A minibinder for a proline loop on a MarR family regulator

The most distinctive residue of this site was a proline, set in an arginine-flanked loop with a helix and a pair of strands nearby. It belonged to a DNA-binding MarR family transcriptional regulator from Rudaeicoccus suwonensis, the target for a 63-residue minibinder. Every structure and binding outcome described here came from a computational model, and none was measured.

The target sequence was: MATMVTPESAAASRDEAAAHVTPRLLYTVKQLELAVRAAITQIVEPHDLTVTQYTALSVLARPRPQTVSDLARHSFVRAQSMSEVIGSLEERKLVRRRRYPQDRKRIYIELTAKGAKLLASLEDDMNGLEDAVFGGLTSSQRRRMSQWLGDARSKAEHLHT

The binder started as: MSFMAKRFLPYLDKFKKKHGKSKEGKKIYKEMKKEFKKALKIKDDDEQVDRLRELIYYLGDRL

Computed backbone of the complex, before any changes:
């Protein structure tokens, strides 16, 4: 039989070429995170903060009490590593440890007024970063993207259950 | 406006949108606005942050 390219073989070649040009969304998300992390580092470094320290402070602004375990989970670090982060923040009086009478077994981490003031001083720079990265999107587009990324994060978190 | 006060207002708005049509929701919204105004008058910074955190957690439990 003479060499003959079948329609299926030609279609498969075109699909493979397109796949090589279009990066997976996973790679795009990874590259975005790396770039954003570098930008956050430049914003927080003049305040003697690491990205992990800033992240811990920002999570403490959420409307839920946080333990060291909670903060470690949000930051994807081990609890011992987060204990060291909290210790350094506590030394600077940016956070404090607190027990409540109703739950004396748990130690919660809370922002102090000094910690809240530090976060306030970073707010304009963080908003500027948000706008620099996502300012080309409408409010509707940002809400839709937030939903898509939130759904993906939830699915990714459950892959190891 | 302080950092904690700026964090409280979006949560109060979210509460109003979610619960603001019910009789109980309207009552809570009015009480939270009153307590927020009182909290802003607290002169001690740590005391003010503590009070605003309490209000934020109260709303958080109901979102």
């Amino acid at each position: 039989m003479a060499t003959m390219v079948t329609p299926e073989s030609a279609a498969a070649s075109r699909d493979e070429a397109a796949a090589h040009v279009t990066p997976r969304l996973l790679y795009t998300v990874k590259q975005l995170e790396l770039a954003v992390r570098a930008a956050i580092t430049q914003i927080v470094e003049p305040h003697d903060l690491t990205v992990t320290q800033y992240t811990a402070l920002s999570v403490l602004a959420r409307p839920r009490p946080q333990t060291v375990s909670d903060l470690a989970r949000h930051s994807f670090v081990r609890a011992q590593s987060m204990s060291e982060v909290i210790g350094s923040l506590e030394e600077r009086k940016l956070v404090r440890r607190r027990r409540y009478p109703q739950d004396r077994k748990r130690i919660y981490i809370e922002l102090t007024a000094k910690g809240a003031k530090l976060l306030a001083s970073l707010e304009d720079d963080m908003n500027g970063l948000e706008d620099a990265v996502f300012g080309g999107l409408t409010s509707s587009q940002r809400r839709r993207m937030s939903q898509w990324l939130g759904d993906a994060r939830s699915k990714a978190e459950h892959l190891h259950t | 406006m302080s950092f904690m006060a700026k964090r409280f207002l979006p949560y109060l708005d979210k509460f109003k949108k979610k619960h603001g049509k019910s009789k109980e929701g309207k009552k809570i919204y009015k009480e939270m606005k009153k307590e927020f105004k009182k909290a802003l008058k607290i002169k001690d910074d740590d005391e003010q942050v503590d009070r605003l955190r309490e209000l934020i957690y109260y709303l958080g439990d109901r979102l």

That proline was the target's P63. In the starting model, the binder's first helix laid Y11 against it, placed F3 and R7 near the target's A61, and reached the target's E123 with K6. The binder's third helix met P63 with I56 and Y57, and faced the target's strands with D50 and R53. Each new design added substitutions to the working design, meaning the best so far, and was compared with it. All substitutions were in the binder.

After D46H/G60I, the binder was predicted to hold the target far more loosely than the working design did. D46 had made a hydrogen bond to the backbone of the target's A113, and G60 had just grazed the target's P63 and R64. The model could not place the variant reliably, so its new contacts were unknown. A branched isoleucine may have crowded the loop, or histidine may have fitted poorly beside A113.

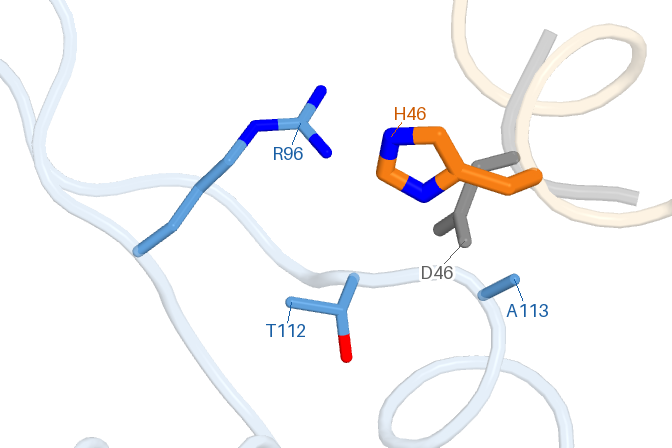
D46H near the target's R96, T112 and A113, with the old side chain in gray, the new one in orange and target residues in blue. Here and below, any dashes link polar atoms that lie close in one sampled model; the text follows the consensus of the predictions, so the two can differ.

Given Y11R/D45S, the binder was expected to bind much worse, and it had no dependable bound position. Y11 had rested on the target's P63, while D45 had only brushed the target's A113. Aromatic rings stack well against proline, so losing the tyrosine was a plausible cause, although the serine could have contributed.

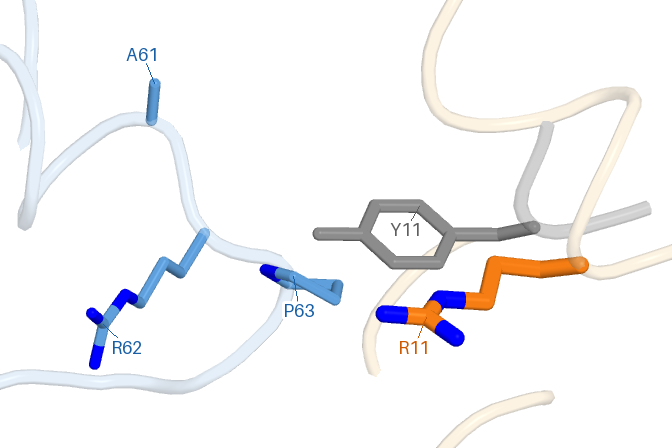
Y11R beside the target's A61, R62 and P63.

Applied to the working design, D50N/I56V strongly disfavored binding in the prediction. D50 had formed a salt bridge with the target's R96, despite lying near the like-charged E110, and I56 had leaned on the target's P63. Asparagine keeps the shape of aspartate without its charge, and valine is one carbon smaller than isoleucine. Modest as these changes were, the model no longer settled on a complex.

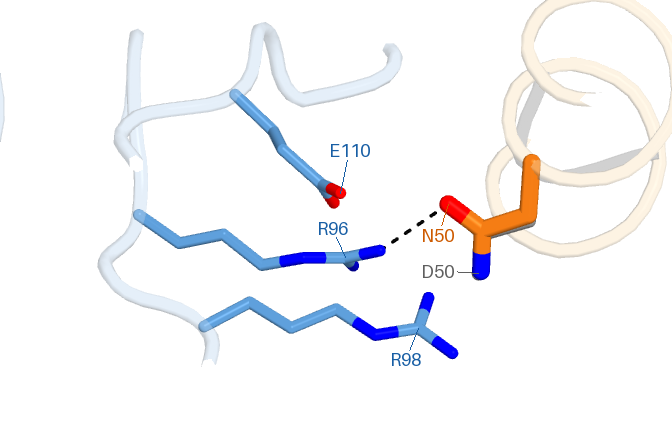
D50N with the target's R96, R98 and E110.

Swapping in K6Y/G60A gave a much weaker predicted binder. K6 had paired with the target's E123, whereas Y6 found no lasting partner. At position 60, alanine pressed against the target's P63 where glycine had hardly made contact. The lost salt bridge may have outweighed that gain, or even a methyl group may have been unwelcome so near the loop.

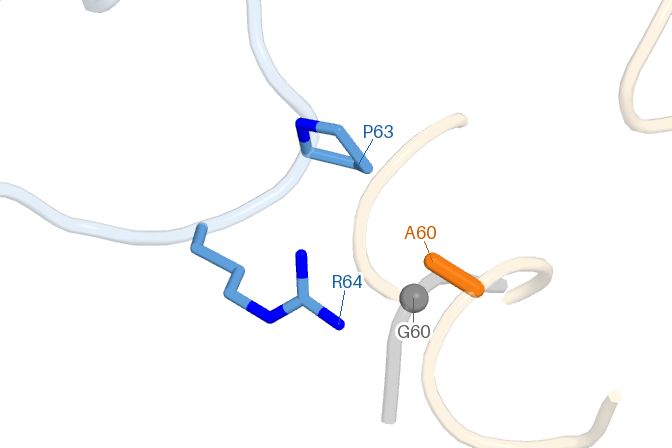
G60A next to the target's P63 and R64.

After F3R/R7M, the binder was modelled as binding far more loosely, with no trustworthy placement. F3 had covered a nonpolar patch made of the target's A61, A116, L119 and A120, and R7 had also lain against A61. Burying a charged arginine on such a patch is usually costly, which made F3R the likelier culprit, though methionine was not tested alone.

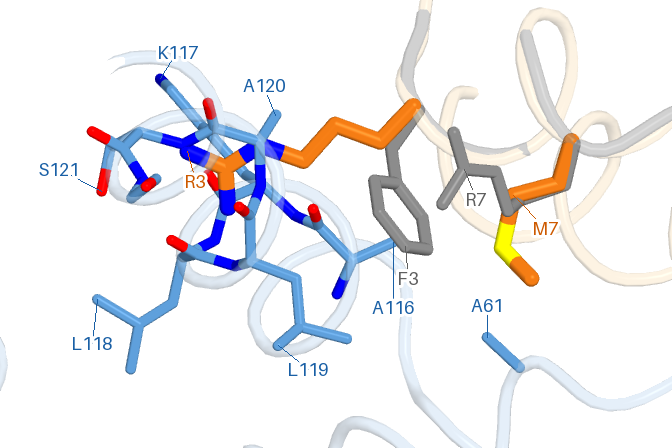
F3R/R7M laid onto the earlier design's pose, with target residues including A61, A116, L119 and A120.

With K6E/Y11E/R53Q, the binder's predicted hold on the target was far weaker than the working design's. R53 had lain along the target's E110, formed a salt bridge with it and hydrogen-bonded to the backbone of L111, all despite the nearby positive charges of R96 and R98. The variant's position was too uncertain to read. Chemically, glutamine gave up that charge pairing, E6 threatened to repel the target's E123, and E11 removed a ring from the target's P63.

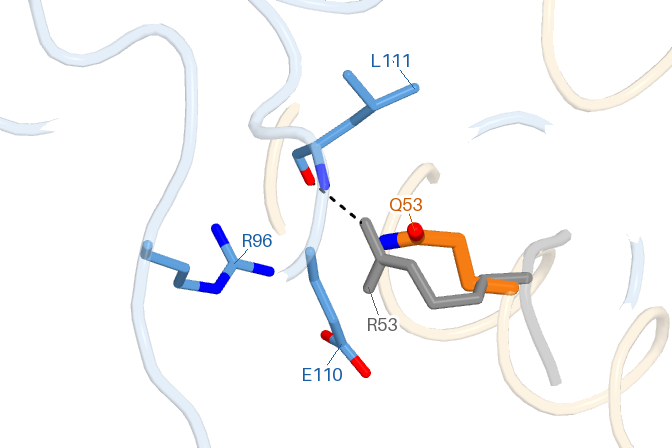
R53Q facing the target's R96, E110 and L111.

If given Y11I/R53H, the binder was predicted to bind much worse. Once more, no reliable complex emerged. Isoleucine kept position 11 hydrophobic but lacked the flat face tyrosine had offered the target's P63. Histidine, shorter than arginine and mostly neutral, was probably a poor way to reach both E110 and L111 on the target.

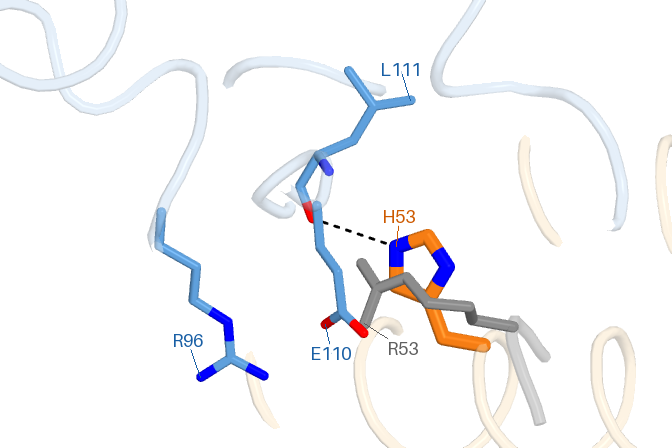
R53H alongside the target's R96, E110 and L111.

On the working design, D50I/R53V/G60E weighed heavily against predicted binding and left the binder's placement unresolved. Isoleucine and valine could not reproduce the salt bridges that D50 and R53 had made with the target's R96 and E110, and would presumably have left those charges facing hydrocarbon. Glutamate also added bulk where G60 had skimmed the target's loop.

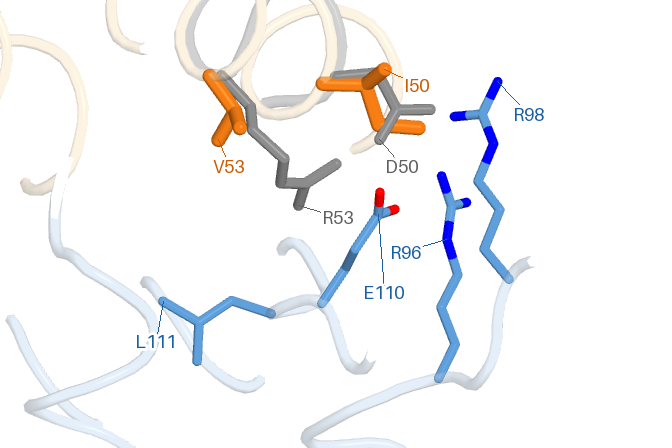
R53V and D50I laid onto the earlier design's pose, with the target's R96, R98, E110 and L111.

With K16V/Y29L/D46Q swapped in, the binder was computed to bind much like the working design. Positions 16 and 29 had no steady contact with the target before or after. Q46 kept the hydrogen bond to the backbone of the target's A113, and its longer side chain also settled against T112 and A113. The added contact brought no clear gain in this combination, and the starting sequence remained the working design.

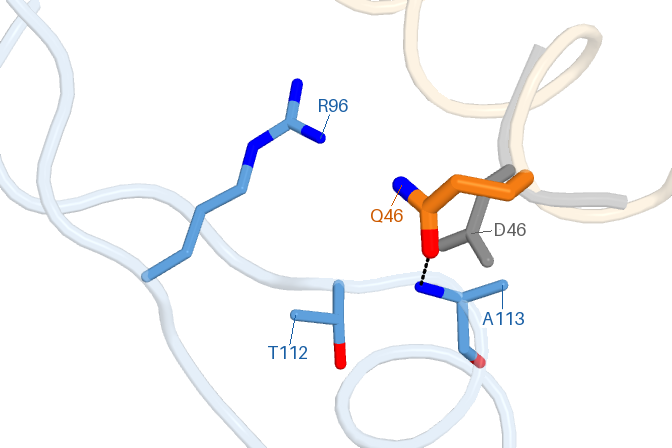
D46Q near the target's R96, T112 and A113.

After F3Y/Y57W/D61Q, the binder was expected to bind far more loosely, and the model could not say where it sat. Tyrosine added a polar hydroxyl to the ring that had covered the target's nonpolar patch. Tryptophan enlarged the ring that had lain along the target's P63, R64 and P65. The binder's D61 had had no steady partner, so a poor fit of one or both new rings seemed the more likely explanation.

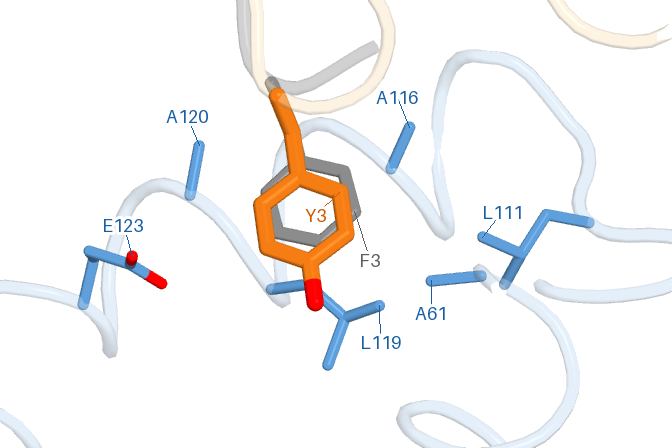
F3Y among the target's A61, L111, A116, L119, A120 and E123.

After R7L/D46Q, the binder was predicted to hold the target more tightly than the working design did. L7 lay against the target's A61, as R7 had, and Q46 again added contact with T112 and A113 while keeping the backbone hydrogen bond. Leucine plausibly suited the small nonpolar alanine better than a charged arginine did. D46Q had appeared in a neutral design, which hinted at a role for leucine, but its companions there were different and neither substitution was isolated. Both were carried forward into the new working design.

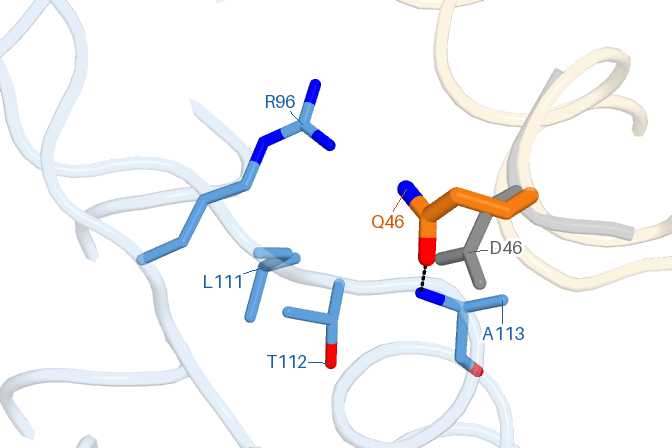
D46Q with the target's R96, L111, T112 and A113.

Given K6R/P10K/K14E, the binder was expected to bind much better. R6 made a salt bridge with the target's E123, just as K6 had, and positions 10 and 14 had no steady target contact in either form. The contacts therefore did not explain the gain. Removing a proline may have steadied the binder's first helix, K10 and E14 were spaced to pair across one helical turn, and arginine may have gripped the glutamate better. All three substitutions joined the working design.

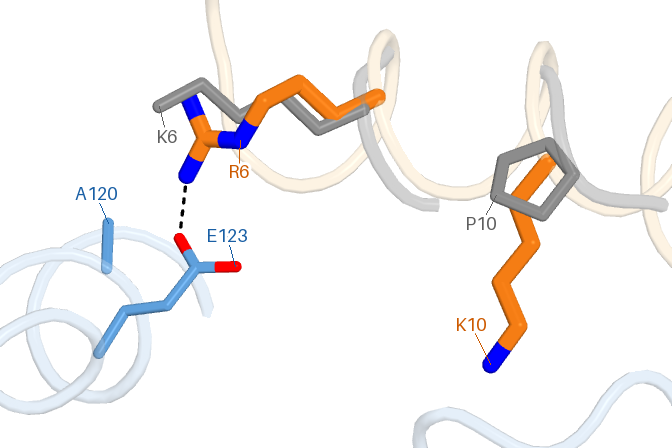
K6R and P10K, with the target's A120 and E123.

Applied to this working design, F3L/R53N strongly disfavored predicted binding. L3 still met the target's A116 and L119, but lost the contacts phenylalanine had made with A61 and A120. N53 only grazed the target's E110 and L111, without the salt bridge or the backbone hydrogen bond. Both side chains appeared too short for their jobs, though their shares of the loss could not be separated.

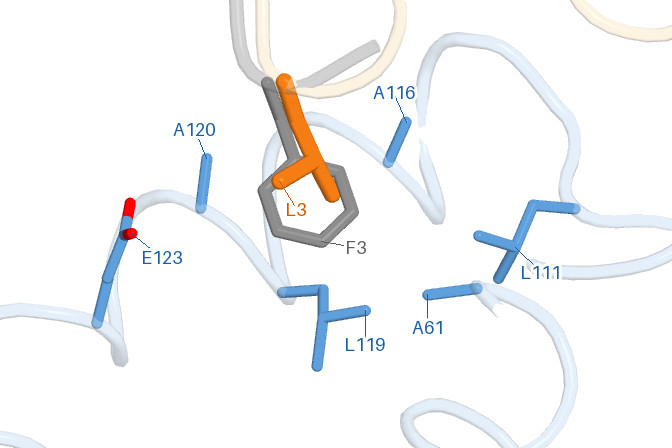
F3L among the target's A61, L111, A116, L119, A120 and E123.

Swapping in I56V/Y57A left a far weaker predicted binder that the model could not position with confidence. I56 had touched the target's P63, and Y57 had spanned P63 through P65. Shrinking both probably removed much of the surface that cradled the loop. I56V had also featured in an earlier large loss, but there too it had company.

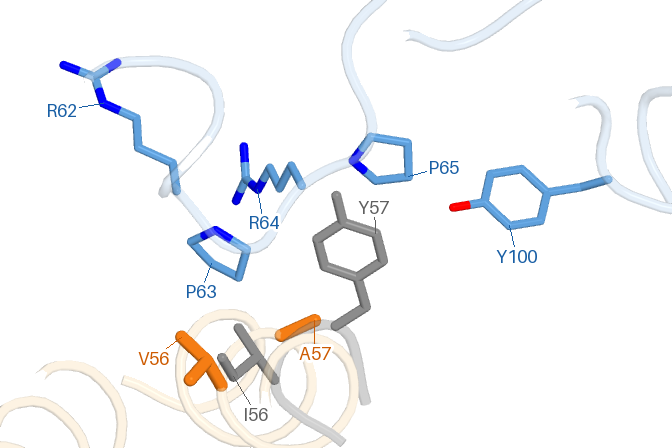
Y57A and I56V beside the target's R62, P63, R64, P65 and Y100.

After M1L/K16E, the binder was expected to bind about as before. Neither the binder's first residue nor position 16 in its first helix made steady contact with the target, with old side chains or new. That probably explained why even a charge reversal mattered so little. The working design stayed as it was.

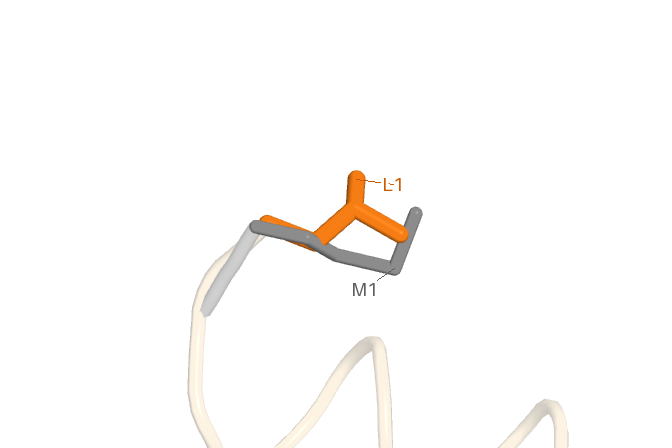
M1L, with no target residue close enough to be drawn.

With D13N/S22T/Y58H, the binder's modelled hold on the target was about as tight as the working design's. The changes fell in the binder's first helix, the loop after it and the third helix, and none engaged the target before or after. Position 58 lay next to Y57 in sequence, but neighbors in a helix point in different directions. These substitutions were not kept.

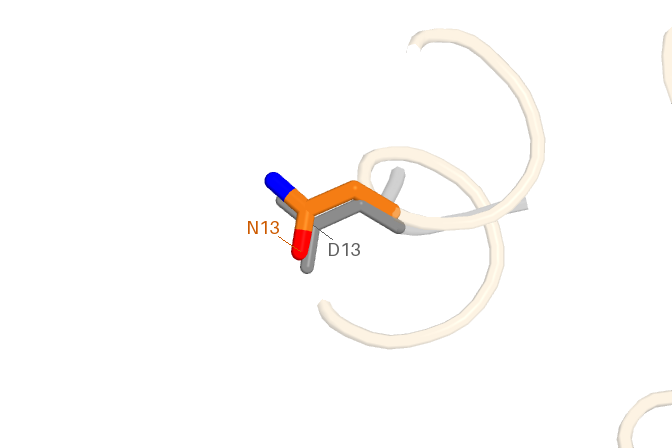
D13N, with no target residue near enough to show.

If given D13N/F15V, the binder was predicted to bind essentially no differently. Both positions in the first helix stayed out of steady contact with the target. Trading phenylalanine for valine could affect a small protein's own stability, but it made no evident difference to modelled binding, and the working design was retained.

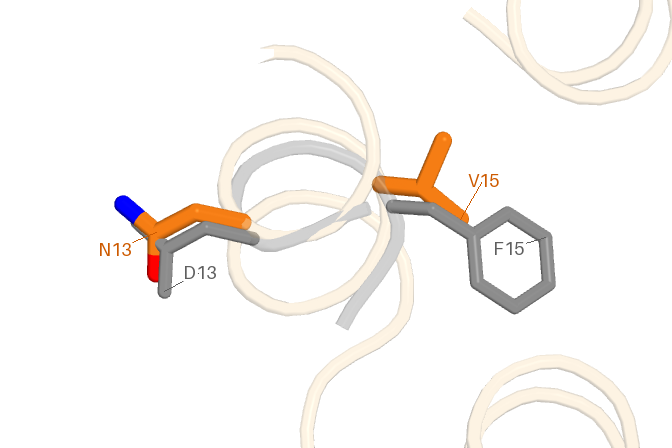
D13N and F15V, with no target residue within drawing range.

The best design overall carried K6R/R7L/P10K/K14E/D46Q. It was predicted to bind far better than the starting sequence, with a confidently modelled interface.

Its sequence was: MSFMARLFLKYLDEFKKKHGKSKEGKKIYKEMKKEFKKALKIKDDQEQVDRLRELIYYLGDRL

Some unchanged binder residues also had new contacts in this model. M4 rested on the target's A116, D45 formed a salt bridge with K117, Y11 hydrogen-bonded to the backbone of A61, and the backbone of G60 hydrogen-bonded to R64.

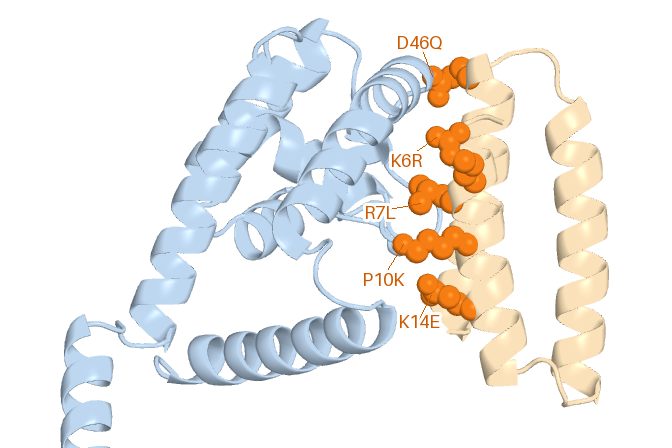
The whole final complex, with the target in pale blue, the binder in pale orange and the side chains that differ from the start as orange spheres.

Taken together, the predictions favored a binder that surrounded the target's P63 with Y11, I56 and Y57, left glycine at position 60, and covered the target's nonpolar patch with phenylalanine at position 3, alongside leucine at 7. They favored matched charges as well: a positive side chain at 6 for the target's E123, aspartate at 50 for R96, and a long arginine at 53 for E110 and the L111 backbone. Glutamine at 46 fitted against the target's T112 and A113, and the best design had no proline within its first helix.

Because substitutions always came in groups, these preferences were inferences. The predictions argued against shrinking or adding polarity to F3, replacing the tyrosines at the loop, shortening R53, removing the paired charges or adding bulk at position 60. Designs that changed only positions away from the target left predicted binding about where it was.